Q: What surface does the antibody cover?

A: A patch of helix and loop on a helicase-associated domain-containing protein from Bacteroidota, mixing charged and hydrophobic side chains. Every structure and binding effect here is computed rather than measured.

Q: The target sequence is: MTQYKIDKLELLGIDWSIYVRPGWEKQYEELVRFKKKNGHCRVPQKFKENKSLANWVSIQRRDKYKLSEEQIEKLNAVGFIWKVLKR

The starting antibody, numbered sequentially along each chain, is: VH: EVQLLESGGGVVQPGGSLRLSCAASGFTSRFYEMNWVRQAPGRGLEWVSAILMNPTQTYYADSVKGRFTISRDNSKNTLYLQMNSLRAEDTAVYYCAKNDYDEDSSSSGDAMIYWGQGTLVTVSS VL: DIVMTQSPLSLPVTPGEPASISCRSSQSLLDDDGKIYLDWYLQKPGQSPQLLIYLASNRASGVPDRFSGSGSGTDFTLKISRVEAEDVGVYYCMQSLYAPLTFGQGTRLEIK

Computed backbone of the complex, before any changes:
Amino acid sequence: MTQYKIDKLELLGIDWSIYVRPGWEKQYEELVRFKKKNGHCRVPQKFKENKSLANWVSIQRRDKYKLSEEQIEKLNAVGFIWKVLKR
Amino acid sequence: EVQLLESGGGVVQPGGSLRLSCAASGFTSRFYEMNWVRQAPGRGLEWVSAILMNPTQTYYADSVKGRFTISRDNSKNTLYLQMNSLRAEDTAVYYCAKNDYDEDSSSSGDAMIYWGQGTLVTVSS
Amino acid sequence: DIVMTQSPLSLPVTPGEPASISCRSSQSLLDDDGKIYLDWYLQKPGQSPQLLIYLASNRASGVPDRFSGSGSGTDFTLKISRVEAEDVGVYYCMQSLYAPLTFGQGTRLEIK
């Protein structure tokens, strides 16, 4: 991308962070931070402090068959919970 | 084609041990929840144990806790049930089952759609 | 443990007639995600169990549309609109919301 195109978009006041959706890796980093703070990966389904993380966790469980082997291994390494059974 | 084949059943005395195997083919078992379900002769179905995509996430029926251990060897694509301190009431056909995932309804893929043919465990004195 | 209670336990049916099987759970199977964790299985004579219905009302792949599941919270019904000879076997409901997972006692469907 040339400097001219960059300057034109900034002149229009476009916030690039709004148009860059968090990738899988960015949400994984949020999960790691949650784990470090809380000692576990049990993100509440209605987690007001980070609704994006709660939604992402639900999507990983829903769409688990679409995950790559590397993604599954990374989720396992942090202790990601694949099913929440009640007691 | 998804196939599950149980083996390792046999006759054992009370207090004895057996290890059941479930050889999986047609899918990579480490990416799925796997279950053991048993059926005593002439009786209904009883869920025994489950192992999730993270193998440290395991569940057991109260009747087998502390005696049975579910595990998986990813290099052999094989599910195991180590059964210790066996009792007469453990006599059953043991099935392994794969949780279904339905790509059109992926969040509903907790049901057990693929089942093996079962292996008979007889605990007799 | 969640108790799953089926009725009737024995169900003789004339071919071509409807059949209905009831299943009741000791606690609600509706989770916060809006899903009802109740499945139905059929075990035909000499065979392994096969899935019929998942999440209370969804037919598994290959299951004829004469099978339907319904229910809410704690009360569930499996219906067969016209029983055929191949429907003979034992029907089980199962809950998968609570550990341990639990089955009903089974309903034996037979042709009169």
């Amino acid at each position: 991308m040339t400097q001219y195109k960059i300057d034109k978009l900034e002149l229009l006041g476009i916030d690039w962070s709004i148009y860059v959706r968090p990738g899988w890796e960015k949400q994984y980093e949020e999960l790691v931070r949650f784990k470090k703070k809380n000692g576990h990966c049990r993100v509440p389904q209605k987690f007001k402090e980070n609704k994006s993380l709660a939604n992402w966790v639900s999507i990983q469980r829903r769409d688990k068959y679409k995950l790559s082997e590397e993604q599954i291994e990374k989720l396992n390494a942090v202790g990601f919970i694949w099913k929440v059974l009640k007691r | 084609e998804v196939q599950l084949l149980e083996s390792g059943g046999g006759v054992v005395q009370p207090g004895g041990s057996l290890r059941l195997s479930c050889a999986a083919s047609g899918f990579t078992s480490r990416f799925y929840e796997m279950n053991w379900v048993r059926q005593a002769p002439g009786r209904g179905l009883e869920w025994v144990s489950a192992i999730l995509m993270n193998p440290t996430q395991t569940y057991y029926a109260d009747s087998v806790k502390g005696r049975f251990t579910i595990s998986r060897d990813n290099s052999k694509n094989t599910l195991y049930l180590q059964m210790n301190s066996l009792r007469a009431e453990d006599t059953a056909v043991y099935y392994c089952a794969k949780n279904d995932y339905d790509e059109d309804s992926s969040s509903s893929g907790d049901a057990m759609i693929y089942w093996g043919q079962g292996t008979l465990v007889t605990v007799s004195s | 443990d969640i108790v799953m209670t089926q009725s009737p336990l024995s169900l003789p049916v004339t071919p071509g007639e409807p059949a209905s099987i009831s299943c009741r759970s000791s606690q609600s199977l509706l989770d916060d995600d809006g899903k009802i964790y109740l499945d139905w299985y059929l075990q035909k004579p000499g065979q392994s169990p096969q899935l019929l219905i998942y999440l209370a009302s969804n037919r598994a792949s290959g299951v004829p549309d004469r099978f339907s599941g319904s229910g809410s919270g704690t009360d569930f019904t499996l219906k067969i609109s016209r029983v055929e000879a191949e429907d003979v076997g034992v029907y089980y409901c199962m809950q998968s919301l609570y550990a341990p997972l639990t089955f009903g006692q089974g309903t034996r469907l037979e042709i009169k």

Is heavy-chain M to V at position 53, with N to T at 99, predicted to be favourable for binding?

A: Unfavourable. In CDR-H2, M53 lies against target K64, I72 and W82, while N99 in CDR-H3 only grazes target K83. The mutant has no reliable pose, but valine may be too short for that patch.

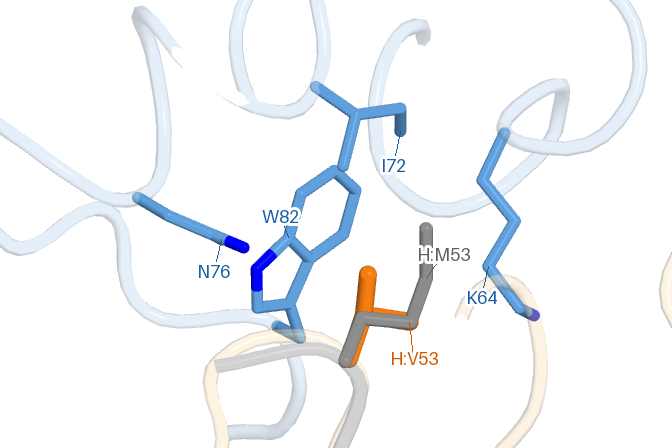
Heavy-chain M to V at 53 near target K64, I72 and W82, with the old side chain gray, the new orange and target residues blue. Each close-up shows one of several predicted models, with close polar atoms joined by dashes; the text follows the consensus of the predictions, so the two can differ.

Q: With heavy-chain N to H at position 54 and N to S at 99, would the binder hold more firmly?

A: No, much less firmly, by prediction. N54 rests against target N76, where a ring may fit poorly, though no dependable pose emerges to show it.

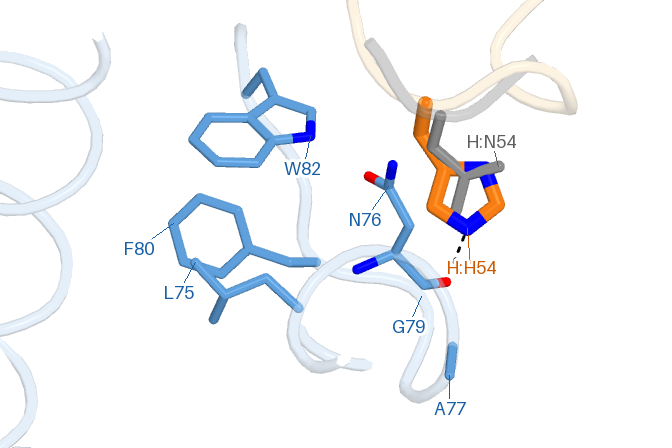
Heavy-chain N to H at 54, near target N76.

Q: What affinity change is expected from heavy-chain Q to I at position 57 with light-chain S to R at 96?

A: A decrease, with an uncertain pose. Q57 hydrogen-bonds to the backbone of target F80 and W82, which isoleucine's side chain cannot do. S96, in CDR-L3, only brushes target L85.

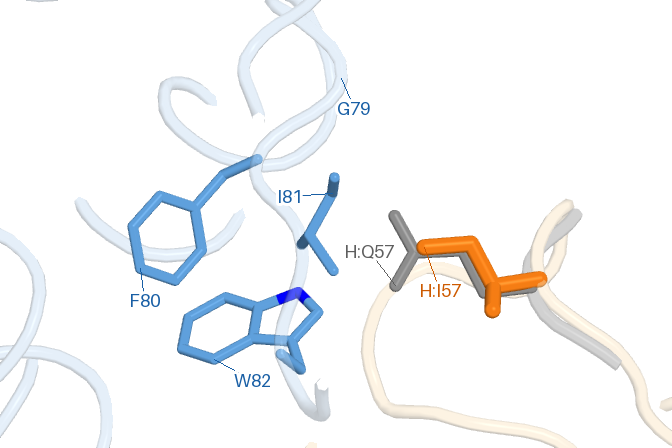
Heavy-chain Q to I at 57, overlaid on the earlier pose near target F80 and W82.

Q: Is heavy-chain E to G at position 103, with S to G at 106, harmful or helpful?

A: Harmful, as modelled. Both CDR-H3 residues only skim target Y65, so contacts explain little. Two glycines might loosen the loop, and the mutant's placement is unresolved.

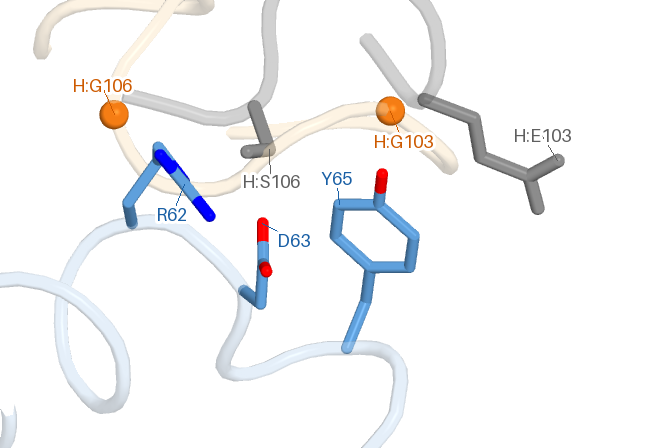
Heavy-chain E to G at 103 and S to G at 106, overlaid on the earlier pose near target Y65.

Q: Tell me if heavy-chain L to R at position 52, with N to T at 99, compromises binding.

A: Yes, predicted binding suffers. L52 lies along target K83, so arginine would probably bring like charges together. No trustworthy pose confirms this.

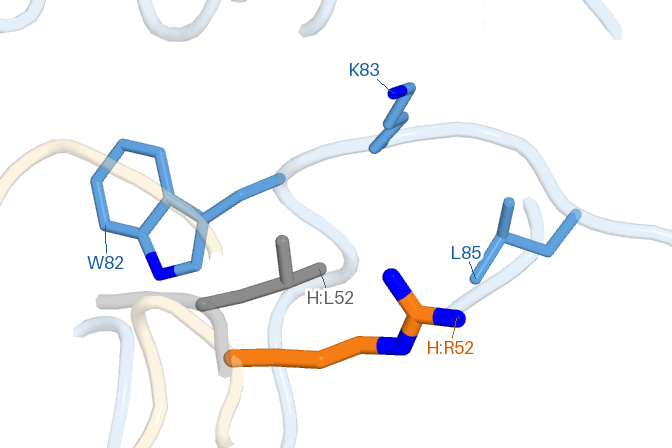
Heavy-chain L to R at 52, near target K83.

Q: Is heavy-chain S to T at position 106, with light-chain L to Y at 97, favourable?

A: The prediction is unfavourable, with no settled pose. L97 nestles against target K86, their backbones hydrogen-bonded, and a bulky ring might disturb that pairing.

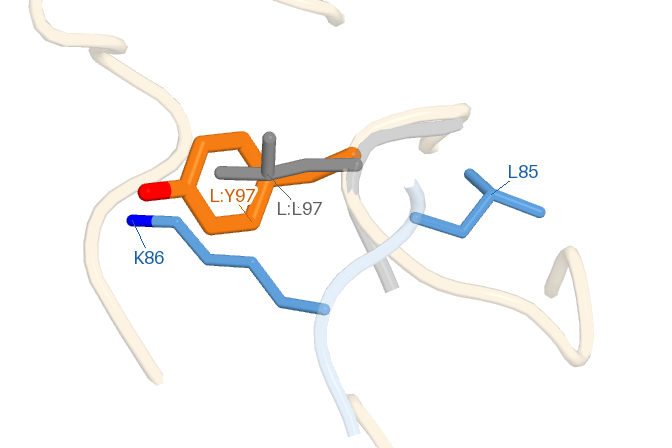
Light-chain L to Y at 97, overlaid on the earlier pose near target L85 and K86.

Q: Would heavy-chain Y to R at position 101 and I to A at 113 give a firmer hold?

A: Yes, a firmer one is predicted. In CDR-H3, R101 lies against target Y65 as the tyrosine did, and position 113 makes no lasting contact either way. The contacts don't explain the gain. Both mutations carry forward into the best design so far.

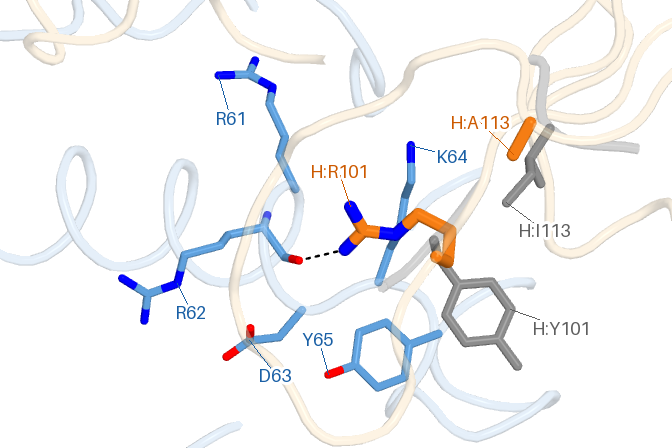
Heavy-chain Y to R at 101 and I to A at 113, with target K64 and Y65.

Q: How does expected affinity change with heavy-chain F to W at position 31 and R to E at 101?

A: It falls sharply, leaving no reliable pose. F31, in CDR-H1, sits against target E69 and I72, where tryptophan may be too large. Glutamate also reverses the charge beside target Y65. Either could be responsible.

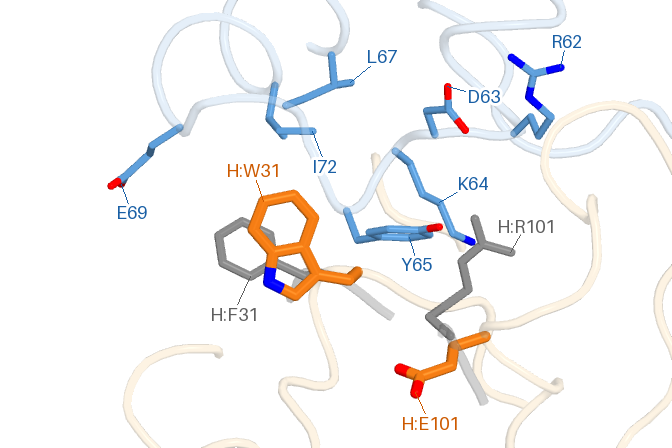
Heavy-chain F to W at 31 and R to E at 101, near target Y65, E69 and I72.

Q: Does heavy-chain E to D at position 33, with S to I at 106, harm or help the complex?

A: It is predicted to do considerable harm. E33 forms a salt bridge with target K83, while S106 has no steady contact. Aspartate keeps the charge but may lack the reach, although the mutant's pose is uncertain.

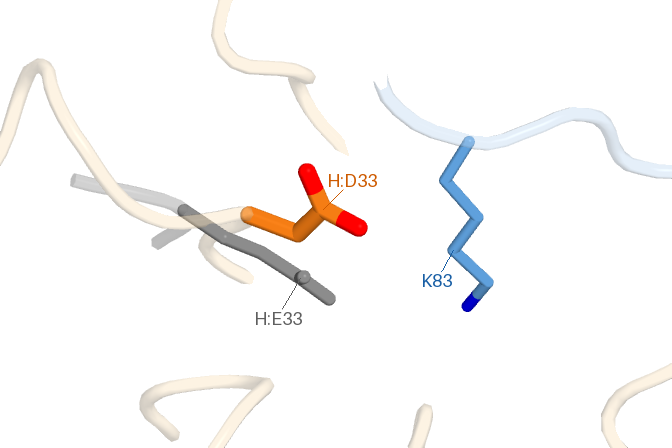
Heavy-chain E to D at 33, near target K83.

Q: Does heavy-chain Q to V at position 57, with light-chain L to M at 97, compromise binding?

A: Yes, severely, in the prediction, and no convincing pose forms. Like isoleucine, valine cannot replace Q57's hydrogen bonds to the target backbone. Methionine may also sit differently against target K86.

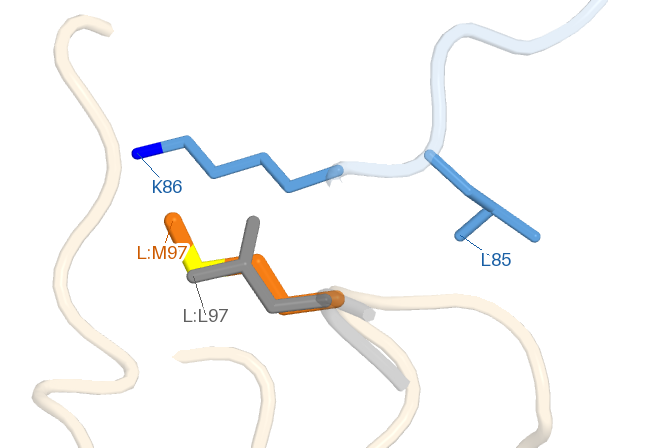
Light-chain L to M at 97, overlaid on the earlier pose near target L85 and K86.

Q: State whether heavy-chain F to H at position 31, with light-chain S to V at 96, is favourable.

A: Strongly favourable, as computed. H31 keeps the contact with target I72 and hydrogen-bonds to target E69, so a polar ring seems to suit this partly acidic spot. V96 still only grazes target L85. Heavy-chain S29 and D110 gain hydrogen bonds to target E69 and Y65 respectively, and heavy-chain E33 gains a salt bridge to target K64. Neither mutation is isolated, and both are kept.

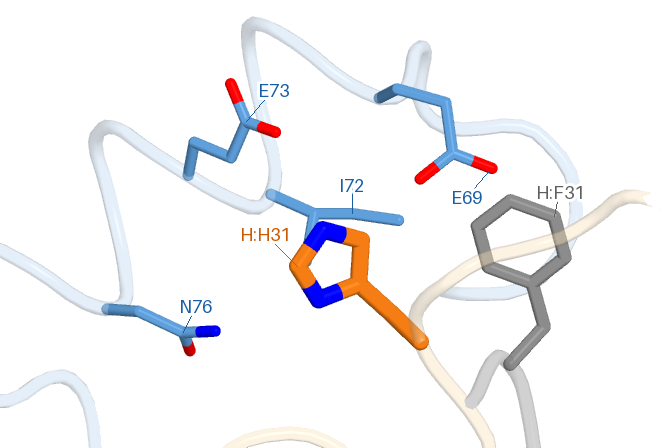
Heavy-chain F to H at 31, near target E69 and I72.

Q: With heavy-chain S to R at position 29 and D to R at 110, would it hold more firmly?

A: No, the predicted hold is far weaker. R29 forms a salt bridge with target E69, but position 110 loses its bridges to target K64 and K83 and its hydrogen bond to Y65, moving to the K83 backbone and L85. The pose shifts, and heavy-chain E33 and L52 lose target K83 too. Reversing a charge between lysines plausibly outweighs the new bridge.

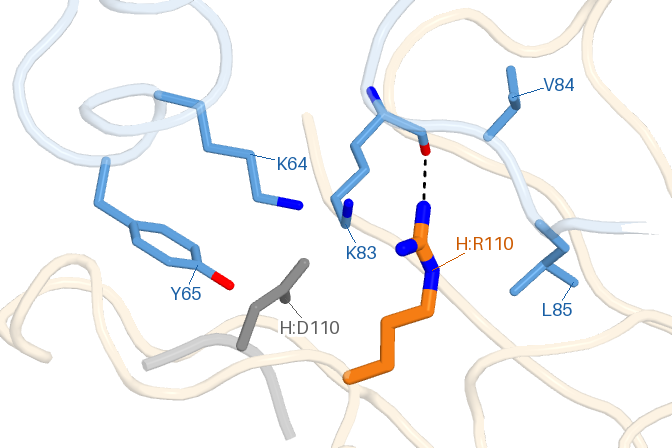
Heavy-chain D to R at 110, near target K64, Y65 and K83.

Q: What affinity change is expected from heavy-chain Y to R at position 59 and S to D at 108?

A: A decrease. R59 keeps the hydrogen bond to target K83's backbone but loses the ring's contact with target L85. D108 rests against target R62 instead of bonding to its backbone. Poorer cover of L85 may contribute.

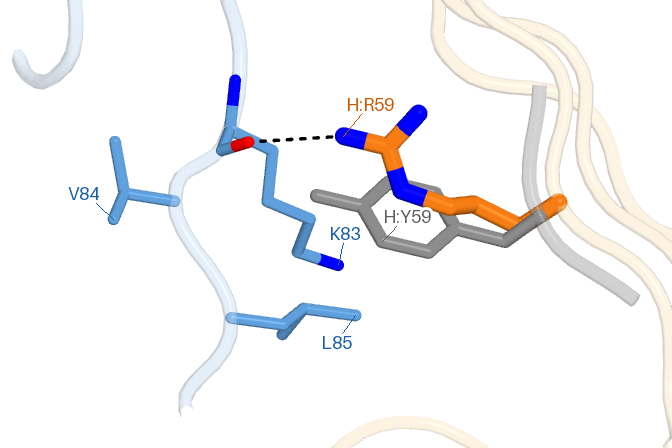
Heavy-chain Y to R at 59, near target K83 and L85.

Q: Is heavy-chain M to F at position 53, with S to G at 106, harmful or helpful?

A: Helpful, the prediction says. F53 keeps methionine's contacts and its backbone hydrogen bond to target N76, and also reaches target Y65. G106, like the serine, has no steady contact. Fuller packing may explain the gain, despite heavy-chain S29 losing its bond to target E69 and heavy-chain D110 its bridge to target K83. Both mutations join the best design so far.

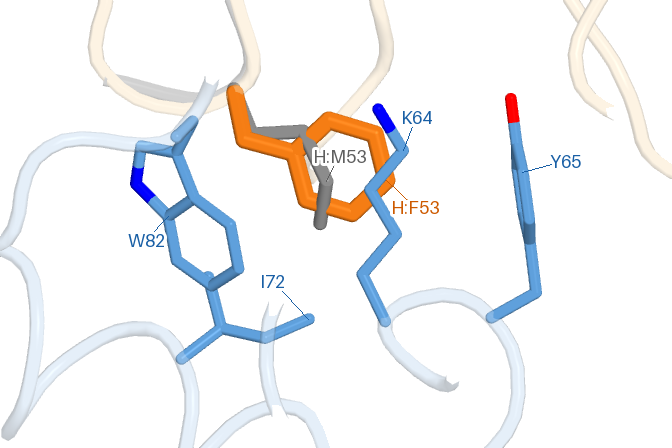
Heavy-chain M to F at 53, among target K64, Y65, I72 and W82.

Q: Tell me if heavy-chain R to K at position 101, with light-chain Y to L at 98, compromises binding.

A: Yes, modelled binding weakens. K101 still meets target Y65, but L98 touches only target K86, whereas tyrosine also spanned R87. Heavy-chain E33 and Y59 lose their bonds to target K83, though heavy-chain D110 regains its bridge there. The smaller side chain may leave the target's tail less supported.

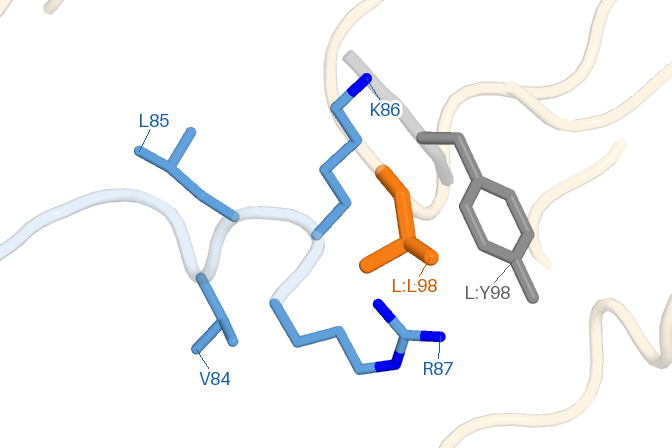
Light-chain Y to L at 98, near target K86 and R87.

Q: Which design is best overall?

A: The one with heavy-chain H31, F53, R101, G106 and A113 and light-chain V96. It is predicted to bind far better than the start, with a confidently modelled interface.

Its sequence is: VH: EVQLLESGGGVVQPGGSLRLSCAASGFTSRHYEMNWVRQAPGRGLEWVSAILFNPTQTYYADSVKGRFTISRDNSKNTLYLQMNSLRAEDTAVYYCAKNDRDEDSGSSGDAMAYWGQGTLVTVSS VL: DIVMTQSPLSLPVTPGEPASISCRSSQSLLDDDGKIYLDWYLQKPGQSPQLLIYLASNRASGVPDRFSGSGSGTDFTLKISRVEAEDVGVYYCMQVLYAPLTFGQGTRLEIK

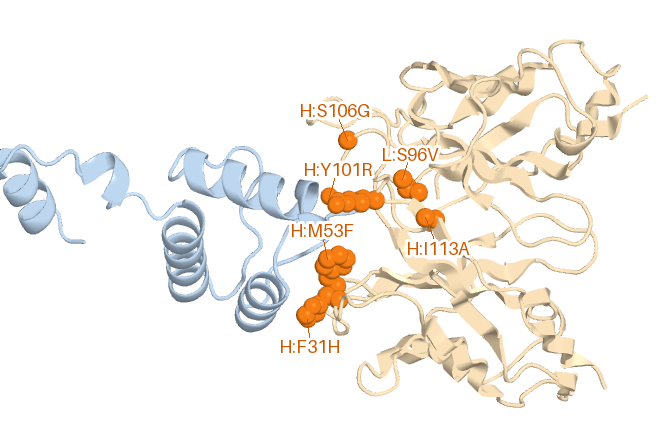
The final complex, with the target pale blue, the binder pale orange and changed side chains as orange spheres.

Q: What does this target want from a binder?

A: With the caution that every mutation came paired, the predictions favor heavy-chain acids at 33 and 110 facing target K64 and K83, and heavy-chain R30 and a polar ring at 31 facing target E69 and E73. Heavy-chain 53 suits a large hydrophobic side chain against target Y65, I72 and W82, with arginine at 101 beside Y65. Heavy-chain Q57 and Y59 supply hydrogen bonds to the target backbone.

Light-chain L97 and A99 pair with target K86's backbone, light-chain D31 meets its charge, and light-chain Y98 covers target K86 and R87.

The predictions disfavor arginine at heavy-chain 52, 59 or 110, shorter side chains at 33 or 53, and hydrophobic replacements for Q57.